# Mutations in a minibinder against a Pseudoalteromonas protein

The target is the cellulose synthase operon C C-terminal domain-containing protein from Pseudoalteromonas.

Target sequence, possibly a single domain of the protein: MLKSTDSIVEAIFDQDGSFRDFNLIAADIEQTMALVGWFEKHFSSVSCQSSLGPASNSSTQLASLTKLKPTDYAQIICEGTSFFISHIQLFLCVLDSGLVDIEISFCPQDVNQEKFELSAFFKLMKTWQSLARADVGYLRYEDGSWEYGDSHSIIYISKLV

Starting minibinder sequence: MREYRIKAFLIPDPEGEKALVFRVFFSDGEILEFRFPPKPGRYYTKEEYRRLRAEVKREVERR

Here is the predicted structure of the unmutated complex.
Amino acid sequence: MLKSTDSIVEAIFDQDGSFRDFNLIAADIEQTMALVGWFEKHFSSVSCQSSLGPASNSSTQLASLTKLKPTDYAQIICEGTSFFISHIQLFLCVLDSGLVDIEISFCPQDVNQEKFELSAFFKLMKTWQSLARADVGYLRYEDGSWEYGDSHSIIYISKLV
Amino acid sequence: MREYRIKAFLIPDPEGEKALVFRVFFSDGEILEFRFPPKPGRYYTKEEYRRLRAEVKREVERR
Repeated sequence: MLKSTDSIVEAIFDQDGSFRDFNLIAADIEQTMALVGWFEKHFSSVSCQSSLGPASNSSTQLASLTKLKPTDYAQIICEGTSFFISHIQLFLCVLDSGLVDIEISFCPQDVNQEKFELSAFFKLMKTWQSLARADVGYLRYEDGSWEYGDSHSIIYISKLV
Repeated sequence: MREYRIKAFLIPDPEGEKALVFRVFFSDGEILEFRFPPKPGRYYTKEEYRRLRAEVKREVERR
């Protein structure tokens, strides 16, 4: 299941034309908004599109995310050069249970190799999990495997405990 | 040809089935979308996903 540290770094930088996804389940929409707030703080450009419809600006659209209901979704695009990943996408889907399925995605080409440190990336994933109150997160290739238990796509399983 | 990124999503419908959607993000900010209907009672397979992604990529590159 778990891969070596060299294998994890190799997967993060494998420019195969696809995204790397970090999948986690947030406890509720309030914890999701805490996570979104982290991205607003760390990226100079944050925009949002959702099933609720277009918004006049990203601040208004982000605030409306608290109105998402089951079967609603949102996509958030984060861009900036101050963080070691210059482009990150979030995809949010509210589940019938009230939990929020979150997919944090980046391309290998957007990772700054000179700034990247694997230990910092592990801490980053745990920071995201803590904000969302998600005990586990799955780092994987985007390869059409939408069930998180598909071990062939999993690069790393991040656990808070 | 503009630089682009293709991201796939499973977007739920009111019946609880999930459509496979590819969004193409161009470097100039344009976004295109290619939607494929849900598979009744199952996910798309990896081979179906790869075939559809390749089709989307070819269509994007023709533009």

All structures and outcomes here are computed predictions, and none has been measured in an experiment.

## Candidate 1: Arg50Lys

For this binder, Arg50Lys is predicted to be roughly neutral. Position 50 lies in the binder's helix, where neither arginine nor lysine keeps a lasting contact with the target. The swap preserves the positive charge and probably goes unnoticed at the interface. The starting design stays in place.

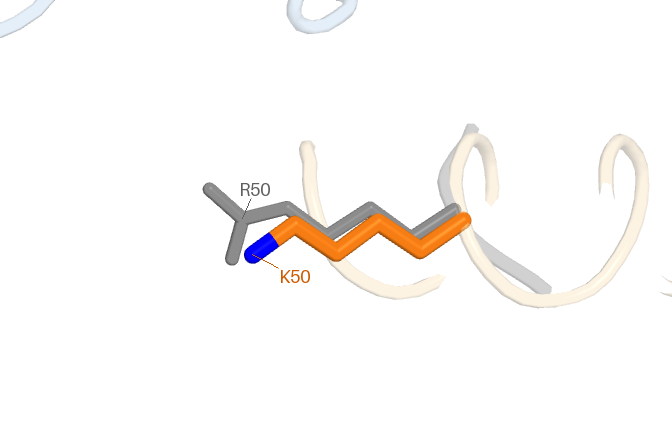
Arg50Lys, with the old side chain gray and the new one orange; target residues, blue in close-ups, are too distant to appear here. Throughout, dashed lines are the polar contacts of just the one model drawn; the text goes by what most predictions agree on, which may be fewer bonds.

## Candidate 2: Phe9Leu

Predicted binding to the target after Phe9Leu is greatly improved. In the binder's first strand, Phe9 rests against target Gln75 and Phe91, whereas the smaller leucine touches only Phe91. Elsewhere, binder Pro12 gains contact with target Tyr73, and binder Arg23 forms a hydrogen bond to target Gln49. Packing is lost between binder Lys7 and target Glu142, and between binder Phe25 and target Gln75.

A compact hydrophobic side chain may let the strand settle better than an aromatic ring does. Phe9Leu is carried forward.

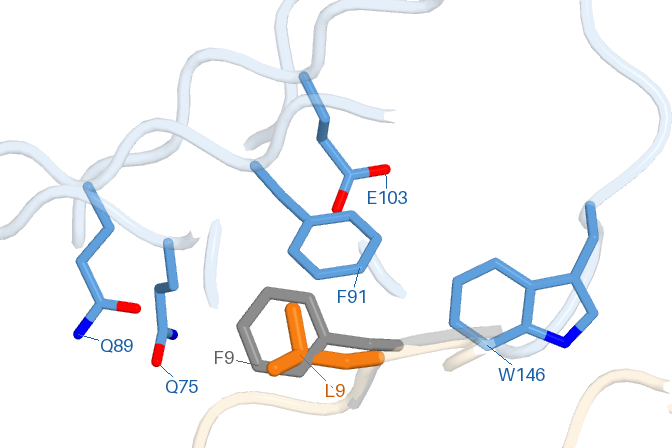
Phe9Leu with target Gln75, Gln89, Phe91, Glu103 and Trp146.

## Candidate 3: Arg5Ala

With Arg5Ala, the binder is expected to bind far more weakly than the best design so far. Arg5, in the binder's first strand, lies against target Phe19, His87 and Cys107 and forms a salt bridge with target Asp110. The alanine variant cannot be placed reliably on the target, plausibly because a methyl group supplies neither the reach nor the charge. Arg5 stays.

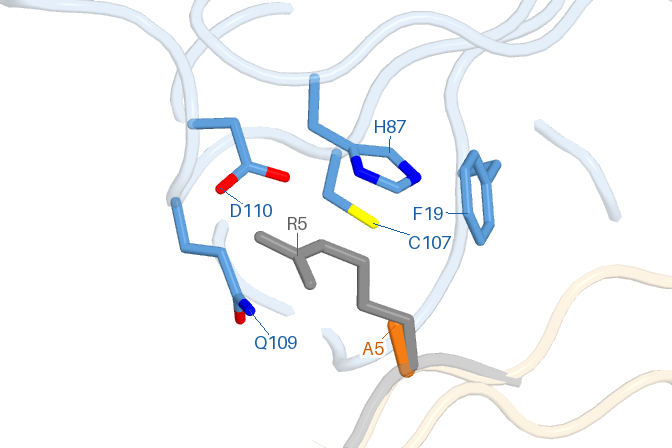
Arg5Ala laid onto the earlier pose, with target Phe19, His87, Cys107 and Asp110.

## Candidate 4: Ile11Val

The computed verdict on Ile11Val is sharply reduced binding. In the binder's first strand, Ile11 spans the rings of target Tyr73 and Phe91. Valine keeps the branched shape that suits a strand, but it is a carbon shorter and reaches only Tyr73. The lost hydrophobic contact probably accounts for the drop, and Ile11 is retained.

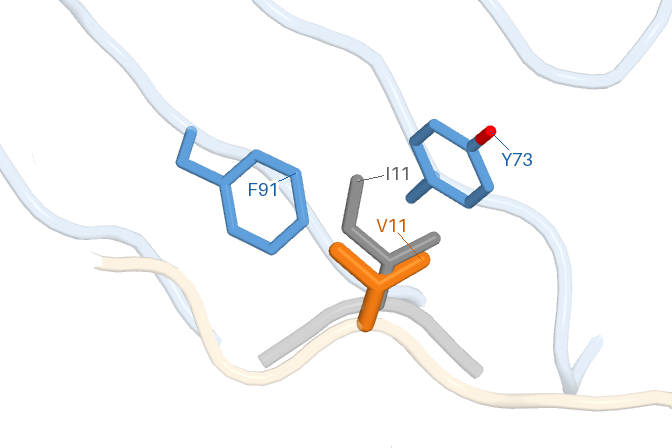
Ile11Val with target Tyr73 and Phe91.

## Candidate 5: Tyr44Phe

Relative to the best design so far, Tyr44Phe gives a roughly equivalent binder in the predictions. Tyr44, in a binder loop, only grazes target Gly144 and Trp146, and phenylalanine just brushes Gly144. The hydroxyl group seems to contribute little in this setting. The mutation is not adopted.

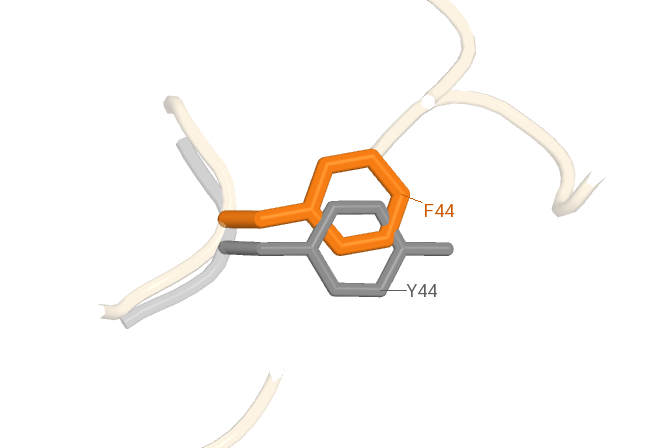
Tyr44Phe, with no target residue near enough to draw.

## Candidate 6: Ile11Ser

After Ile11Ser, modelled affinity for the target is much worse. A small polar group replaces the hydrocarbon that binder Ile11 presents to target Tyr73 and Phe91, and no dependable bound arrangement emerges. As with valine, the likely problem is too little nonpolar surface to cover these rings. Ile11 remains.

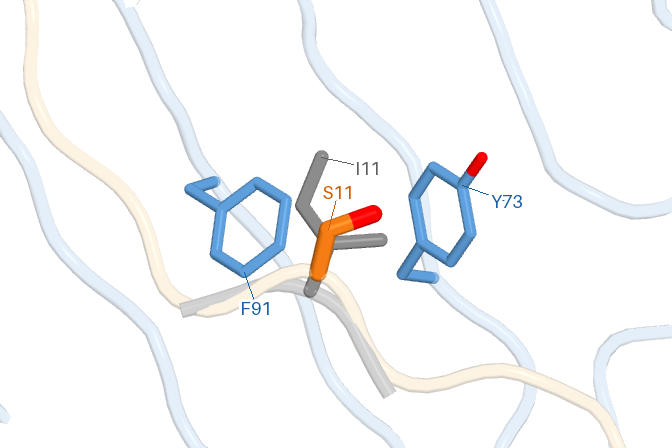
Ile11Ser superimposed on the earlier pose, beside target Tyr73 and Phe91.

## Candidate 7: Leu9Glu

For this binder, Leu9Glu is predicted to hinder binding severely. Binder Leu9 sits against target Phe91, and with glutamate there the binder's position becomes uncertain. Burying a carboxylate against an aromatic ring means stripping away its water with little compensation, and nearby target Glu103 may repel it as well. Leu9 is kept.

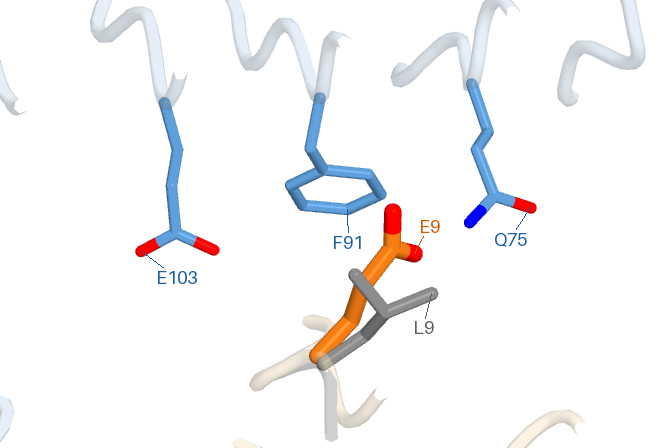
Leu9Glu laid onto the earlier pose, with target Gln75, Phe91 and Glu103.

## Candidate 8: Arg53Thr

Computed binding after Arg53Thr is greatly reduced. From the binder's helix, Arg53 hydrogen-bonds to the backbone of target Gly17, while the shorter threonine makes no persistent contact. The binder shifts: its Lys7 gains packing against target Glu142, but its Leu10 leaves target Trp146, its Arg23 loses the hydrogen bond to target Gln49, and its Lys46 loses a salt bridge to target Asp143.

The long arginine may act as a tether that steadies the whole interface. It is retained.

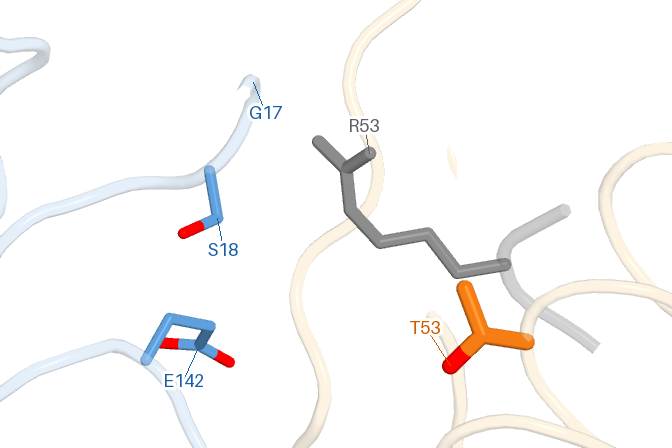
Arg53Thr with target Gly17, Ser18 and Glu142.

## Candidate 9: Leu20Asp

With Leu20Asp, the binder is expected to bind much more weakly than the best design so far. Leu20, in the binder's second strand, leans on target Trp146. The aspartate variant yields no trustworthy complex, presumably because a short, charged side chain is a poor partner for the largely nonpolar indole ring. Leu20 stays.

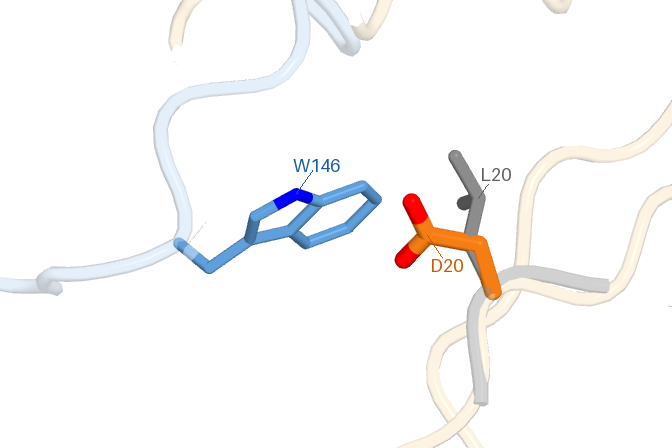
Leu20Asp superimposed on the earlier pose, beside target Trp146.

## Candidate 10: Arg5Leu

The predicted verdict on Arg5Leu is a large loss of binding. Leucine could in principle supply some of the packing that binder Arg5 makes with target Phe19, His87 and Cys107, but it cannot pair with target Asp110. The variant finds no convincing placement, which suggests that hydrophobic bulk alone is insufficient here. The mutation is dropped.

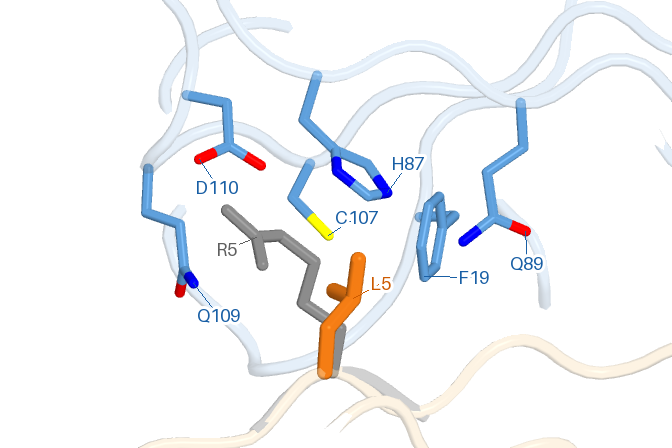
Arg5Leu laid onto the earlier pose, with target Phe19, His87, Cys107 and Asp110.

## Candidate 11: Leu9Met

Relative to the best design so far, Leu9Met is predicted to make a far poorer binder. Methionine keeps leucine's contact with target Phe91 and also reaches target Gln75, as the original phenylalanine does. Both longer side chains fare much worse than leucine, so the added contact may reflect crowding. Methionine's flexibility could also make it costlier to hold still. Leu9 remains.

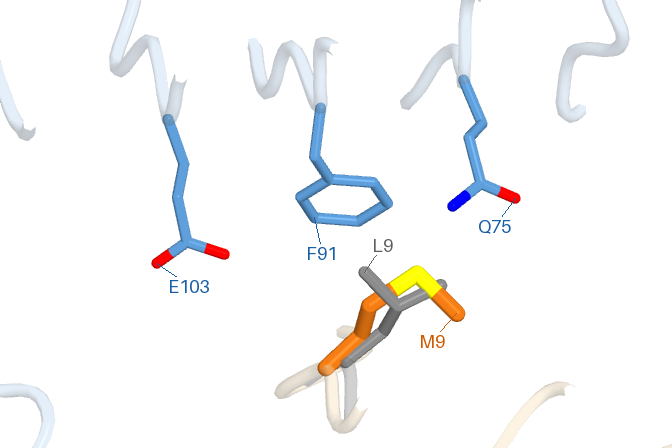
Leu9Met with target Gln75, Phe91 and Glu103.

## Candidate 12: Tyr43Arg

After Tyr43Arg, modelled affinity for the target is improved. Tyr43, in a binder loop, lies against target Trp146 and Glu147. Arginine gives up Trp146 but stays against Glu147 and adds a salt bridge to it. Binder Tyr49 gains packing with target Glu142, as does binder Arg53 with target Ser18. Meanwhile, binder Leu10 parts from target Trp146, and binder Lys46 loses its salt bridge to target Asp143.

A positive charge facing this acidic target loop plausibly outweighs the losses. Tyr43Arg is carried forward alongside Phe9Leu.

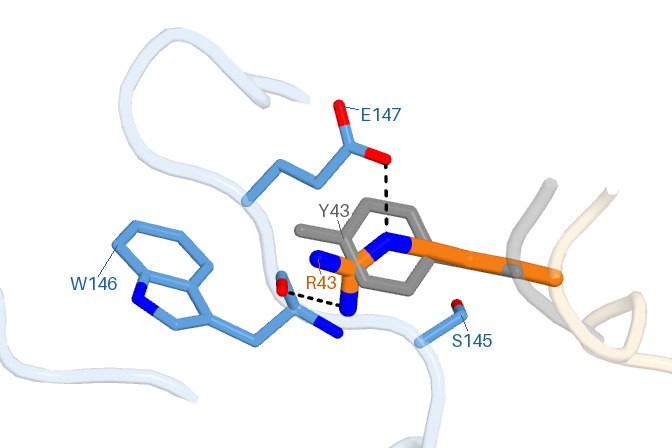
Tyr43Arg with target Ser145, Trp146 and Glu147.

## Candidate 13: Arg5Lys

For this binder, Arg5Lys is predicted to hinder binding greatly. Although the positive charge survives, the bound arrangement is no longer well defined. Lysine is shorter and lacks arginine's flat guanidinium group, so it may be unable to lie along target Phe19, His87 and Cys107 while also pairing with target Asp110. Arg5 is kept.

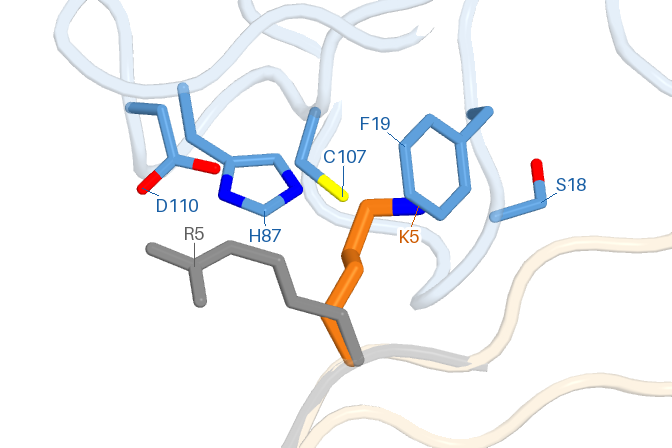
Arg5Lys superimposed on the earlier pose, with target Phe19, His87, Cys107 and Asp110.

## Candidate 14: Arg5Thr

Predicted binding after Arg5Thr is much reduced. Threonine still touches target Phe19, and it packs against and hydrogen-bonds to target Gln89, but arginine's contacts with target His87, Cys107 and Asp110 disappear. The binder moves: its Lys7 meets target Phe91 while losing its packing with target Gln89 and Ser105 and its salt bridge to target Glu142. Binder Arg23 and Phe25 come to rest on target Tyr73 and Gln49, respectively.

The new contacts apparently cannot replace the anchoring that arginine provides. Arg5 stays.

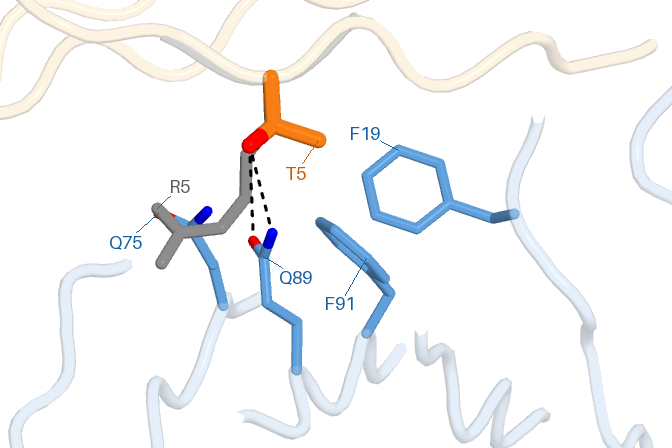
Arg5Thr, with the old binder laid onto the new pose, beside target Phe19, Gln75, Gln89 and Phe91.

## Candidate 15: Tyr44Phe

With Tyr44Phe, now next to binder Arg43, the design is expected to bind more weakly than the best design so far. Binder Tyr44 only skims target Ser145, and phenylalanine holds no stable contact. Binder Arg53 also loses its packing against target Ser18.

These small changes do not clearly explain the decline, but the contrast with candidate 5 suggests that a mutation's effect can depend on its neighbors. Tyr44 is retained.

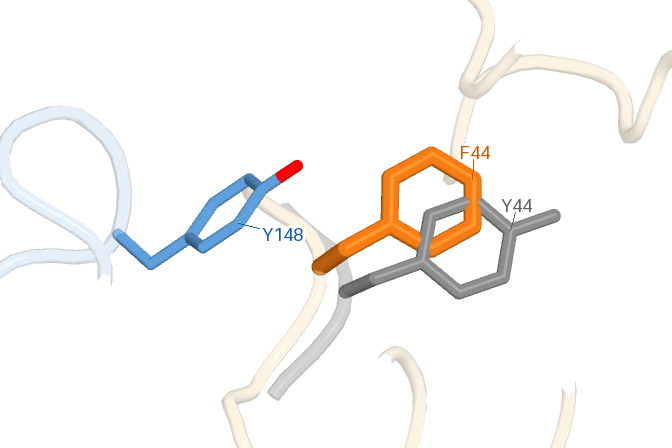
Tyr44Phe with target Tyr148.

## Candidate 16: Ile11Leu

The computed verdict on Ile11Leu is reduced binding. Like isoleucine, leucine touches target Tyr73 and Phe91, and binder Leu10 even regains target Trp146, so the contacts leave the result unexplained. Isoleucine branches closer to the backbone, which may better suit the strand or the fit against the rings. Ile11 stays.

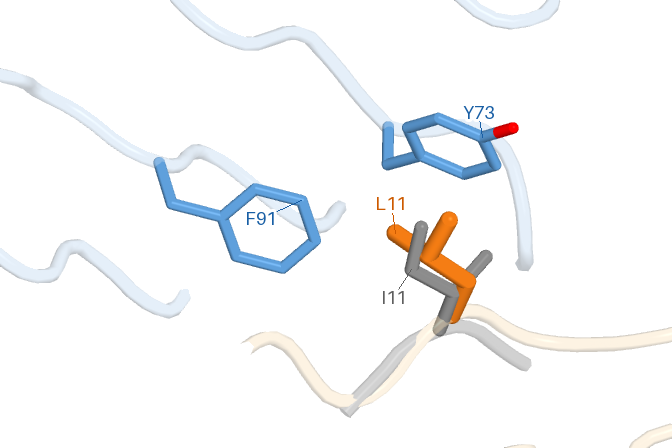
Ile11Leu with target Tyr73 and Phe91.

## The final design

The best design overall is candidate 12, which combines Phe9Leu and Tyr43Arg. It is predicted to bind far better than the starting design, and its interface is modelled with confidence.

Final sequence: MREYRIKALLIPDPEGEKALVFRVFFSDGEILEFRFPPKPGRRYTKEEYRRLRAEVKREVERR

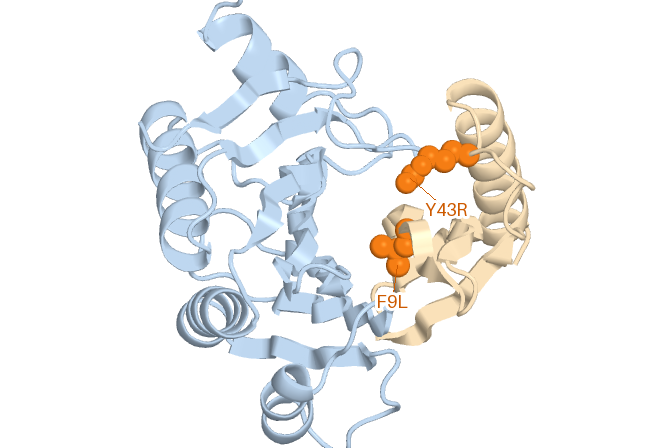
The final complex, with the target pale blue, the binder pale orange, and the Phe9Leu and Tyr43Arg side chains as orange spheres.

## What this target wants from a binder

The predictions favor a closely fitted first strand. Binder position 5 does best with arginine, which combines packing against target Phe19, His87 and Cys107 with a salt bridge to target Asp110. Leucine at position 9 suits target Phe91, and isoleucine at position 11 spans target Tyr73 and Phe91. Binder Lys7 forms salt bridges with target Asp21, Glu103 and Glu142, although no mutation tests its importance.

Beyond that strand, the predictions favor binder Arg43 facing target Glu147, Tyr44 kept beside Arg43, and binder Arg53 reaching the backbone of target Gly17. Leucine is also much preferred to aspartate at binder position 20, though its contact with target Trp146 is not evident in the final complex.

The changes to avoid, by these predictions, are replacing binder Arg5, even with lysine, shortening Arg53 to threonine, and putting acidic or small polar residues in place of the hydrophobic ones at positions 9, 11 and 20. Shape matters even among hydrophobic residues: phenylalanine and methionine fall short at position 9, as do valine and leucine at position 11.